# Nanobody design against a BrnT family toxin

The target is a BrnT family toxin from Coriobacteriales.

Target sequence: MKEDYEFEWDSEKAKTNSHKHGISFPEAETIWDDPQALEVHLVSDPEDRWAIIGRTAKDCYLTAIFTWRDSRIRIISARKSTKKEIDSYEKYQ

Starting nanobody, numbered sequentially: QVQLVESGGGLVQPGRSLRLSCAASGYTFNRHTMAWYRQAPGKQRELVASISVDGTTNYADSVKGRFTISRDNGKNTVYLQMNSLKPEDTAVYYCNVRANGYWGQGTQVTVSS

Predicted complex (target, then binder):
């Protein structure tokens, strides 16, 4: 059975991310619908962070950086995936 | 279709152990953080333990030192070893793919004299 996650983010960071990367955080939510998405734990201070690499329906790869806030996903940044990230996504097939 | 099937629950006396299993089919779970949640009657569902792709584990404070999460990617299975069980561990235990929101149907664990 599948449940939809709830998302949150800082509104100023979302605006900055959109200007810098051309990716809106609402668009980035669709990464979590990719059943083949690759989740990577990132060692970071002061909190744990993860990257998720996933495909969109338009054959685009996006990478989002996120953390957990209770049961909610907090999106920190989102951008198009690098070649190295796409290679990792495909190797774990 | 994705299926997660929990097993290993039951009725046990305090201080005993149980080992829960979660078998996945129709899904390649070696790419995701897997988790165990539990829900006691009248309470919200809570995270018990999680295990990342690289093997990094996290535990709720209430179970640290007593419970151990592990995964066997070759068998597409996640385990929860529960030692030194207490009555407050009584709950339905759910297996979950954290990033994609897939859940099992749950297995009942009851710890009672």
């Amino acid at each position: 059975m599948k449940e939809d996650y709830e998302f949150e983010w800082d509104s100023e960071k979302a605006k900055t991310n959109s200007h810098k990367h051309g990716i809106s955080f609402p668009e980035a939510e669709t990464i979590w619908d990719d059943p083949q998405a690759l989740e990577v734990h990132l060692v970071s201070d002061p909190e744990d962070r993860w990257a998720i690499i996933g495909r969109t329906a338009k054959d685009c790869y996006l990478t989002a950086i996120f953390t957990w806030r209770d049961s909610r996903i907090r999106i920190i940044s989102a951008r198009k995936s690098t070649k190295k990230e796409i290679d990792s996504y495909e190797k774990y097939q | 279709q994705v299926q997660l099937v929990e097993s290993g629950g039951g009725l046990v006396q305090p201080g005993r152990s149980l080992r829960l299993s979660c078998a996945a089919s129709g899904y390649t779970f070696n790419r995701h953080t897997m988790a165990w949640y539990r829900q006691a009657p009248g309470k919200q569902r809570e995270l018990v333990a999680s295990i990342s792709v690289d093997g990094t584990t996290n535990y709720a404070d209430s179970v640290k030192g007593r419970f151990t999460i592990s995964r066997d990617n070759g068998k597409n299975t996640v385990y929860l070893q529960m030692n030194s069980l207490k009555p407050e561990d009584t709950a339905v235990y759910y297996c979950n793919v954290r990033a994609n929101g897939y859940w099992g149907q749950g297995t009942q664990v009851t710890v009672s004299s």

All structures and outcomes here come from computational predictions of the interface, not from measurements.

## CDR2 and CDR3

The first candidate changes S to F at position 52 in the binder's CDR2, where serine only grazes target H41 and W50. Against the starting design, its predicted binding is inferior, so the start remains the incumbent. No reliable pose emerges, perhaps because the ring lacks room.

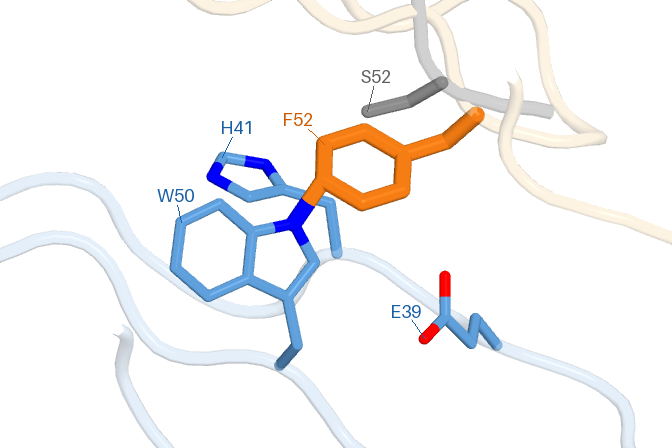
S to F at position 52 near target E39, H41 and W50, with the old side chain gray, the new one orange and target residues blue. Only one of the repeated predictions is pictured each time, with dashes for its possible hydrogen bonds; the text follows the consensus of the predictions, so the two can differ.

Next come two CDR3 replacements, R to Y at position 98 and N to E at position 100. The arginine rests on target W68 and hydrogen-bonds through its backbone to target Y5, while the asparagine bonds to the target backbone at W32 and D34. The modelled interface is plausibly less stable, and both are dropped. Without a dependable pose, the contacts cannot say which is responsible.

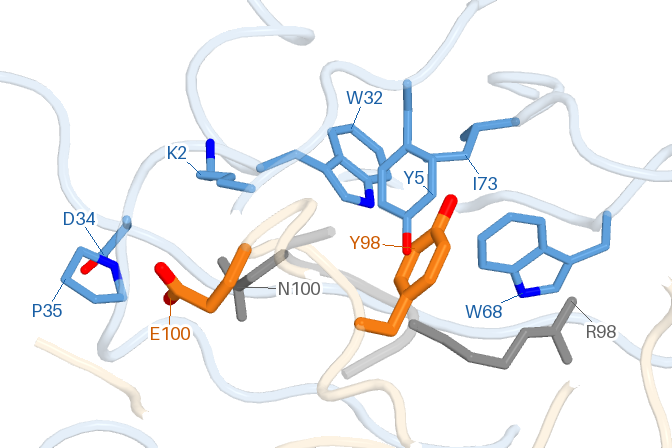
R to Y at position 98 and N to E at position 100, laid onto the earlier pose near target Y5, W32, D34 and W68.

Introduced alone, N to D at position 100 alters that same partner of target W32 and D34. Predicted affinity is compromised, and asparagine stays. The pose is uncertain, but aspartate cannot donate hydrogen bonds to backbone carbonyls, and target D34 may repel it, as it might the earlier glutamate.

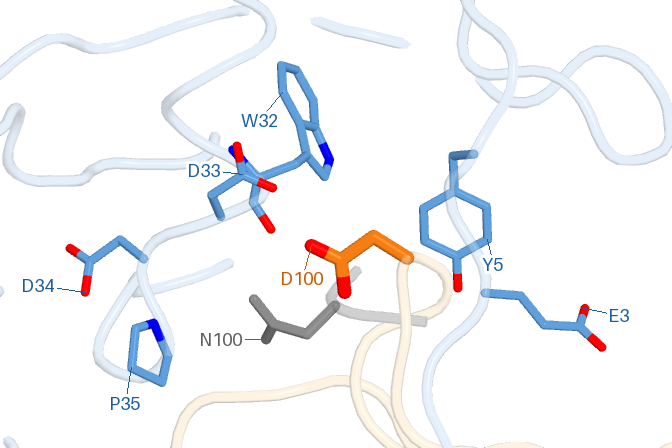
N to D at position 100, laid onto the earlier pose near target W32, D33 and D34.

In CDR2, T to H at position 56 replaces a residue that just brushes target H41. Predicted binding is superior, and this becomes the incumbent. The histidine lies against target H41 and hydrogen-bonds to it, while binder N58 gains a bond to target D48. The polar ring probably spans a gap that threonine cannot.

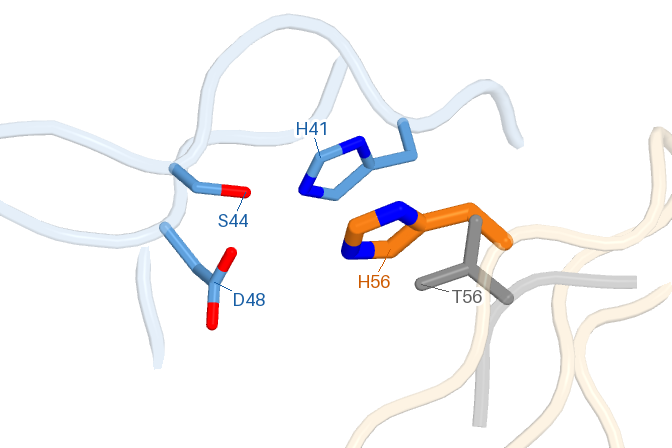
T to H at position 56, with target H41, S44 and D48.

## The loops around target P35, Q36 and Y92

The next candidate pairs R to L at position 31, in CDR1, with H to T at position 56. The arginine hydrogen-bonds to the target backbone at Q36, Y89 and Y92 and leans on target Q36 and L38; the histidine holds target H41. The modelled interface is plausibly far less stable, and neither is kept. No convincing pose forms. Undoing the histidine likely explains some of the loss, and leucine's inability to make arginine's side-chain bonds may add to it.

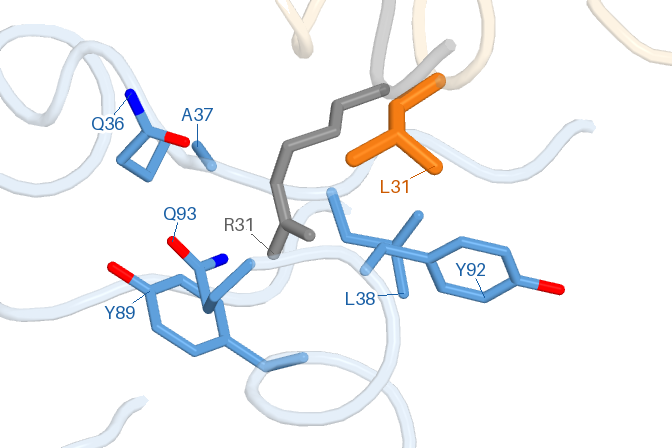
R to L at position 31, with target Q36, L38, Y89 and Y92.

N to L at position 100 removes a CDR3 asparagine that, in the incumbent, just bonds through its backbone to target K2. Predicted affinity is conserved, so the incumbent stands. Leucine keeps that bond and meets target P35, suggesting that this site tolerates a nonpolar side chain.

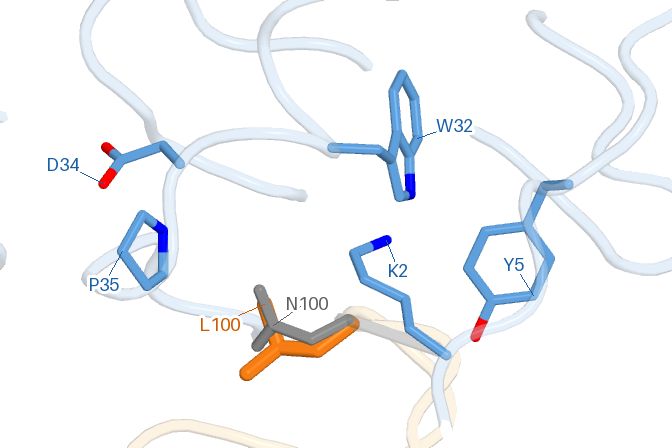
N to L at position 100, with target K2, W32 and P35.

V to I at position 53 enlarges a CDR2 residue that scarcely reaches target E39. Computed binding is superior to the incumbent's, and isoleucine is carried forward. It settles against target Y92, where the extra carbon probably buries more aromatic surface.

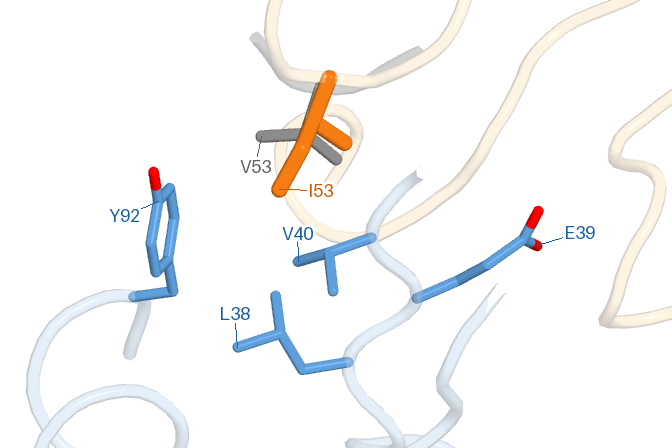
V to I at position 53, with target L38, E39 and Y92.

Y to N at position 27 now accompanies N to L at position 100. The CDR1 tyrosine skims target P35, and the CDR3 asparagine has its backbone bond to target K2. The modelled interface is plausibly more stable, and both replacements join the incumbent.

Binder N27 only grazes target Q36, while binder L100 keeps the backbone bond and nestles against target W32 and P35. Binder T28 and R31 gain contacts with target Q36, and binder H32 with target P35, though binder V97 and G101 lose backbone bonds to target Y5. Since leucine alone makes no clear difference in the earlier design, the gain may come from position 27 or from the combination.

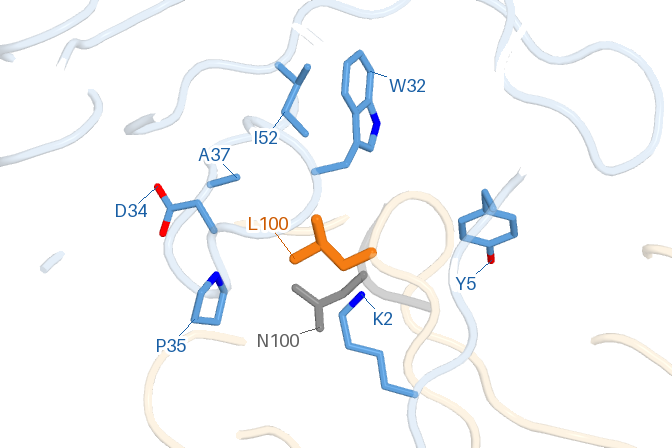
N to L at position 100, with target K2, W32, P35 and A37.

## The target's N-terminus and its Q36 to E39 stretch

Y to K at position 102 replaces a CDR3 ring that lies against target K2. Predicted affinity is severely compromised, so tyrosine stays. Lysine finds no lasting partner, and the losses elsewhere include the bond from binder L100 to target K2. The likely cause is trading a packing surface for a positive charge beside another lysine.

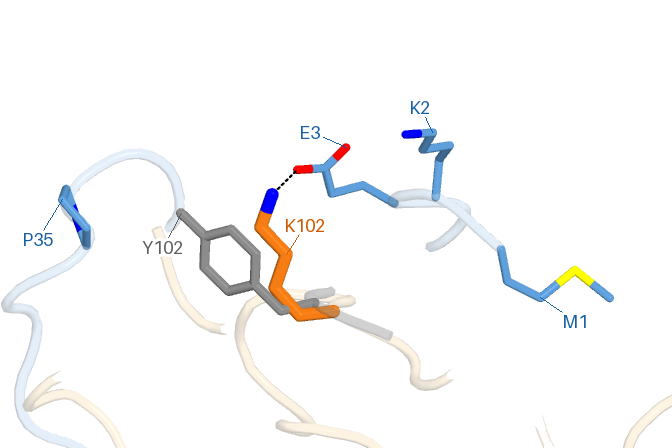
Y to K at position 102, with target M1, K2 and E3.

In CDR1, H to S at position 32 removes a side chain that hydrogen-bonds to the target backbone at P35 and A37. Predicted binding is superior, making this the new incumbent. Serine bonds to target E39 instead, binder A99 closes onto that glutamate, and binder G101 regains its bond to target Y5. Some contacts with target Q36 and Y5 go, but a small hydroxyl probably lets both loops fit better around target E39.

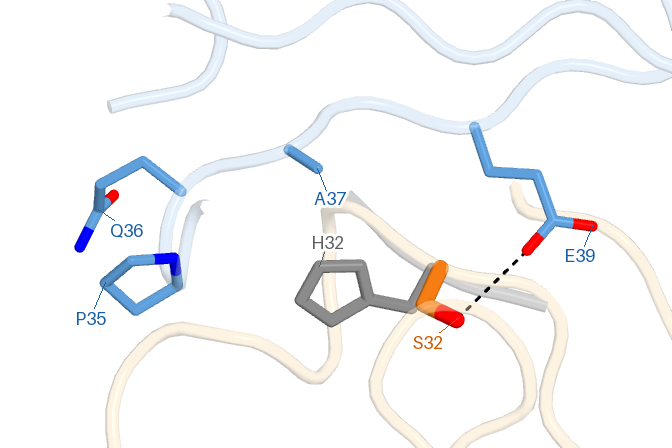
H to S at position 32, with target P35, A37 and E39.

Another CDR1 candidate combines N to H at position 27 with R to Y at position 31. The asparagine now hydrogen-bonds to target Q36, and the arginine to the target backbone at Q36, Y89 and Y92. The modelled interface is plausibly much less stable, and the pair is discarded. Histidine touches target Q36 without bonding. Tyrosine bonds to the target backbone at Y92 and Q93, but not at Q36 or Y89. Lost hydrogen bonds at either position could be responsible.

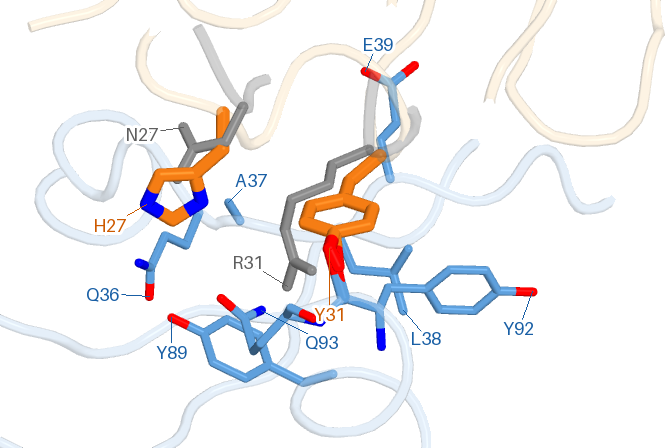
R to Y at position 31 and N to H at position 27, with target Q36, Y89, Y92 and Q93.

G to Q at position 101 adds a side chain where the CDR3 backbone bonds to target E3 and Y5. Expected affinity is compromised, and glycine is retained. Glutamine presses against both residues but loses the bond to target Y5, and binder A99 stops packing against target E39. The added bulk may displace the loop.

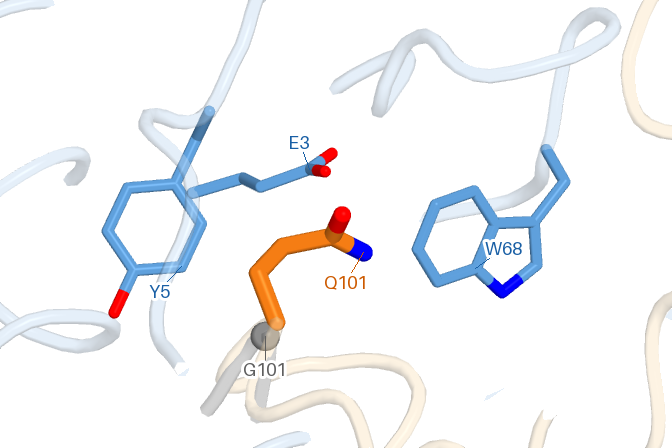
G to Q at position 101, with target E3, Y5 and W68.

## Contacts around target H41, K2 and E39

H to I at position 56 comes with L to K at position 100. The histidine hydrogen-bonds to target H41 and D48, and the leucine sits on target P35. Predicted binding is inferior, so the incumbent holds. Isoleucine still touches target H41 but makes neither bond, while lysine keeps leucine's contacts and adds target A37. Binder T33 and S52 also meet target W50. The missing histidine bonds are a plausible cause, though neither replacement is isolated.

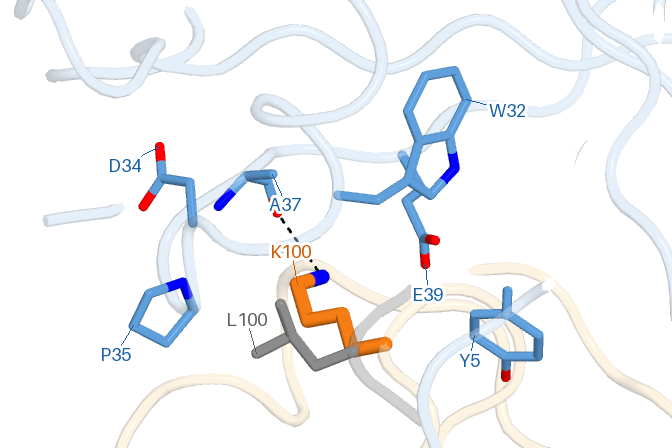
L to K at position 100, with target D34, P35 and A37.

Y to F at position 102 takes the hydroxyl off the ring beside target K2. The modelled interface is plausibly as stable as before, and tyrosine stays. Phenylalanine preserves that contact, suggesting the ring is what matters, although binder N27 loses its bond to target Q36 and binder I53 its packing with target Y92.

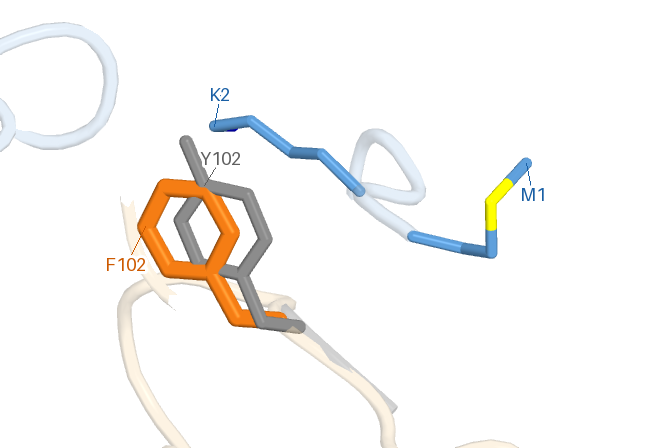
Y to F at position 102, with target M1 and K2.

T to Y at position 33 and A to M at position 99 enlarge two neighbours of target E39. The CDR1 threonine hydrogen-bonds to it, while the CDR3 alanine offers packing and a backbone bond. Predicted affinity is badly compromised, and neither is adopted. No trustworthy pose results; either larger side chain could crowd the glutamate.

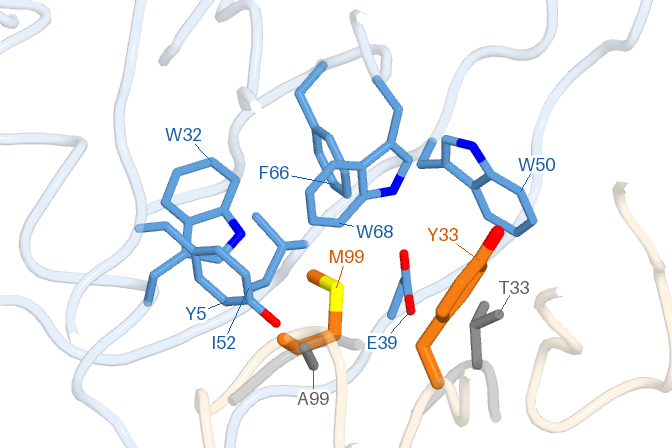
A to M at position 99 and T to Y at position 33, with target E39, W50 and W68.

D to L at position 54 replaces a CDR2 aspartate that hardly reaches target H41. Computed binding is inferior to the incumbent's, so aspartate remains. Leucine merely brushes target Y92, and the contacts do not explain the loss.

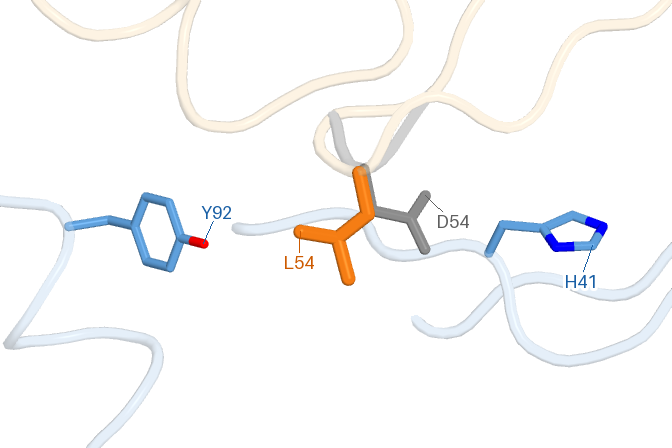
D to L at position 54, with target H41 and Y92.

## The whole interface

The best design carries Y to N at position 27, H to S at 32, V to I at 53, T to H at 56 and N to L at 100. Its interface is confidently modelled, and its predicted binding is far better than the starting design's.

Final sequence: QVQLVESGGGLVQPGRSLRLSCAASGNTFNRSTMAWYRQAPGKQRELVASISIDGHTNYADSVKGRFTISRDNGKNTVYLQMNSLKPEDTAVYYCNVRALGYWGQGTQVTVSS

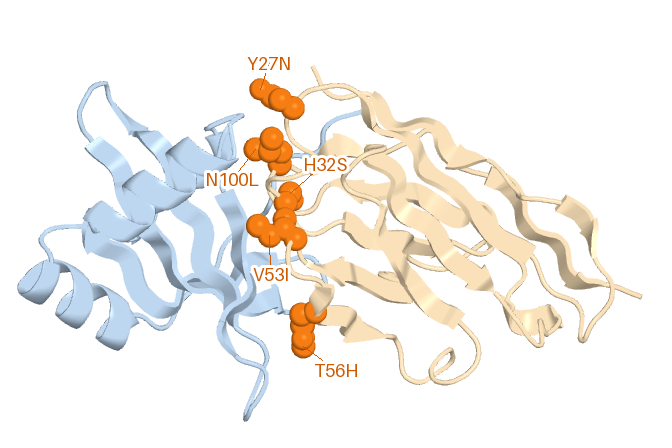
The final complex, with the target pale blue, the binder pale orange and side chains that differ from the start as orange spheres.

In CDR1, the predictions favor arginine at 31 to bond with the target backbone, small hydroxyl side chains at 32 and 33 for target E39, and possibly asparagine at 27 for target Q36. In CDR2, they favor isoleucine at 53 against target Y92 and histidine at 56 for target H41 and D48, supported by binder N58.

In CDR3, they favor glycine at 101 and an aromatic ring at 102, with leucine acceptable at 100. Binder R98 and A99 meet target W68 and E39 respectively, while framework residues R45 and W103, never varied, hold the target's N-terminus.

The predictions argue against acids at binder position 100, lysine at 102, bulk at 52 or 101, and leucine at 54. On the weaker evidence of paired replacements, they also discourage giving up binder R31 or enlarging binder T33 and A99 together.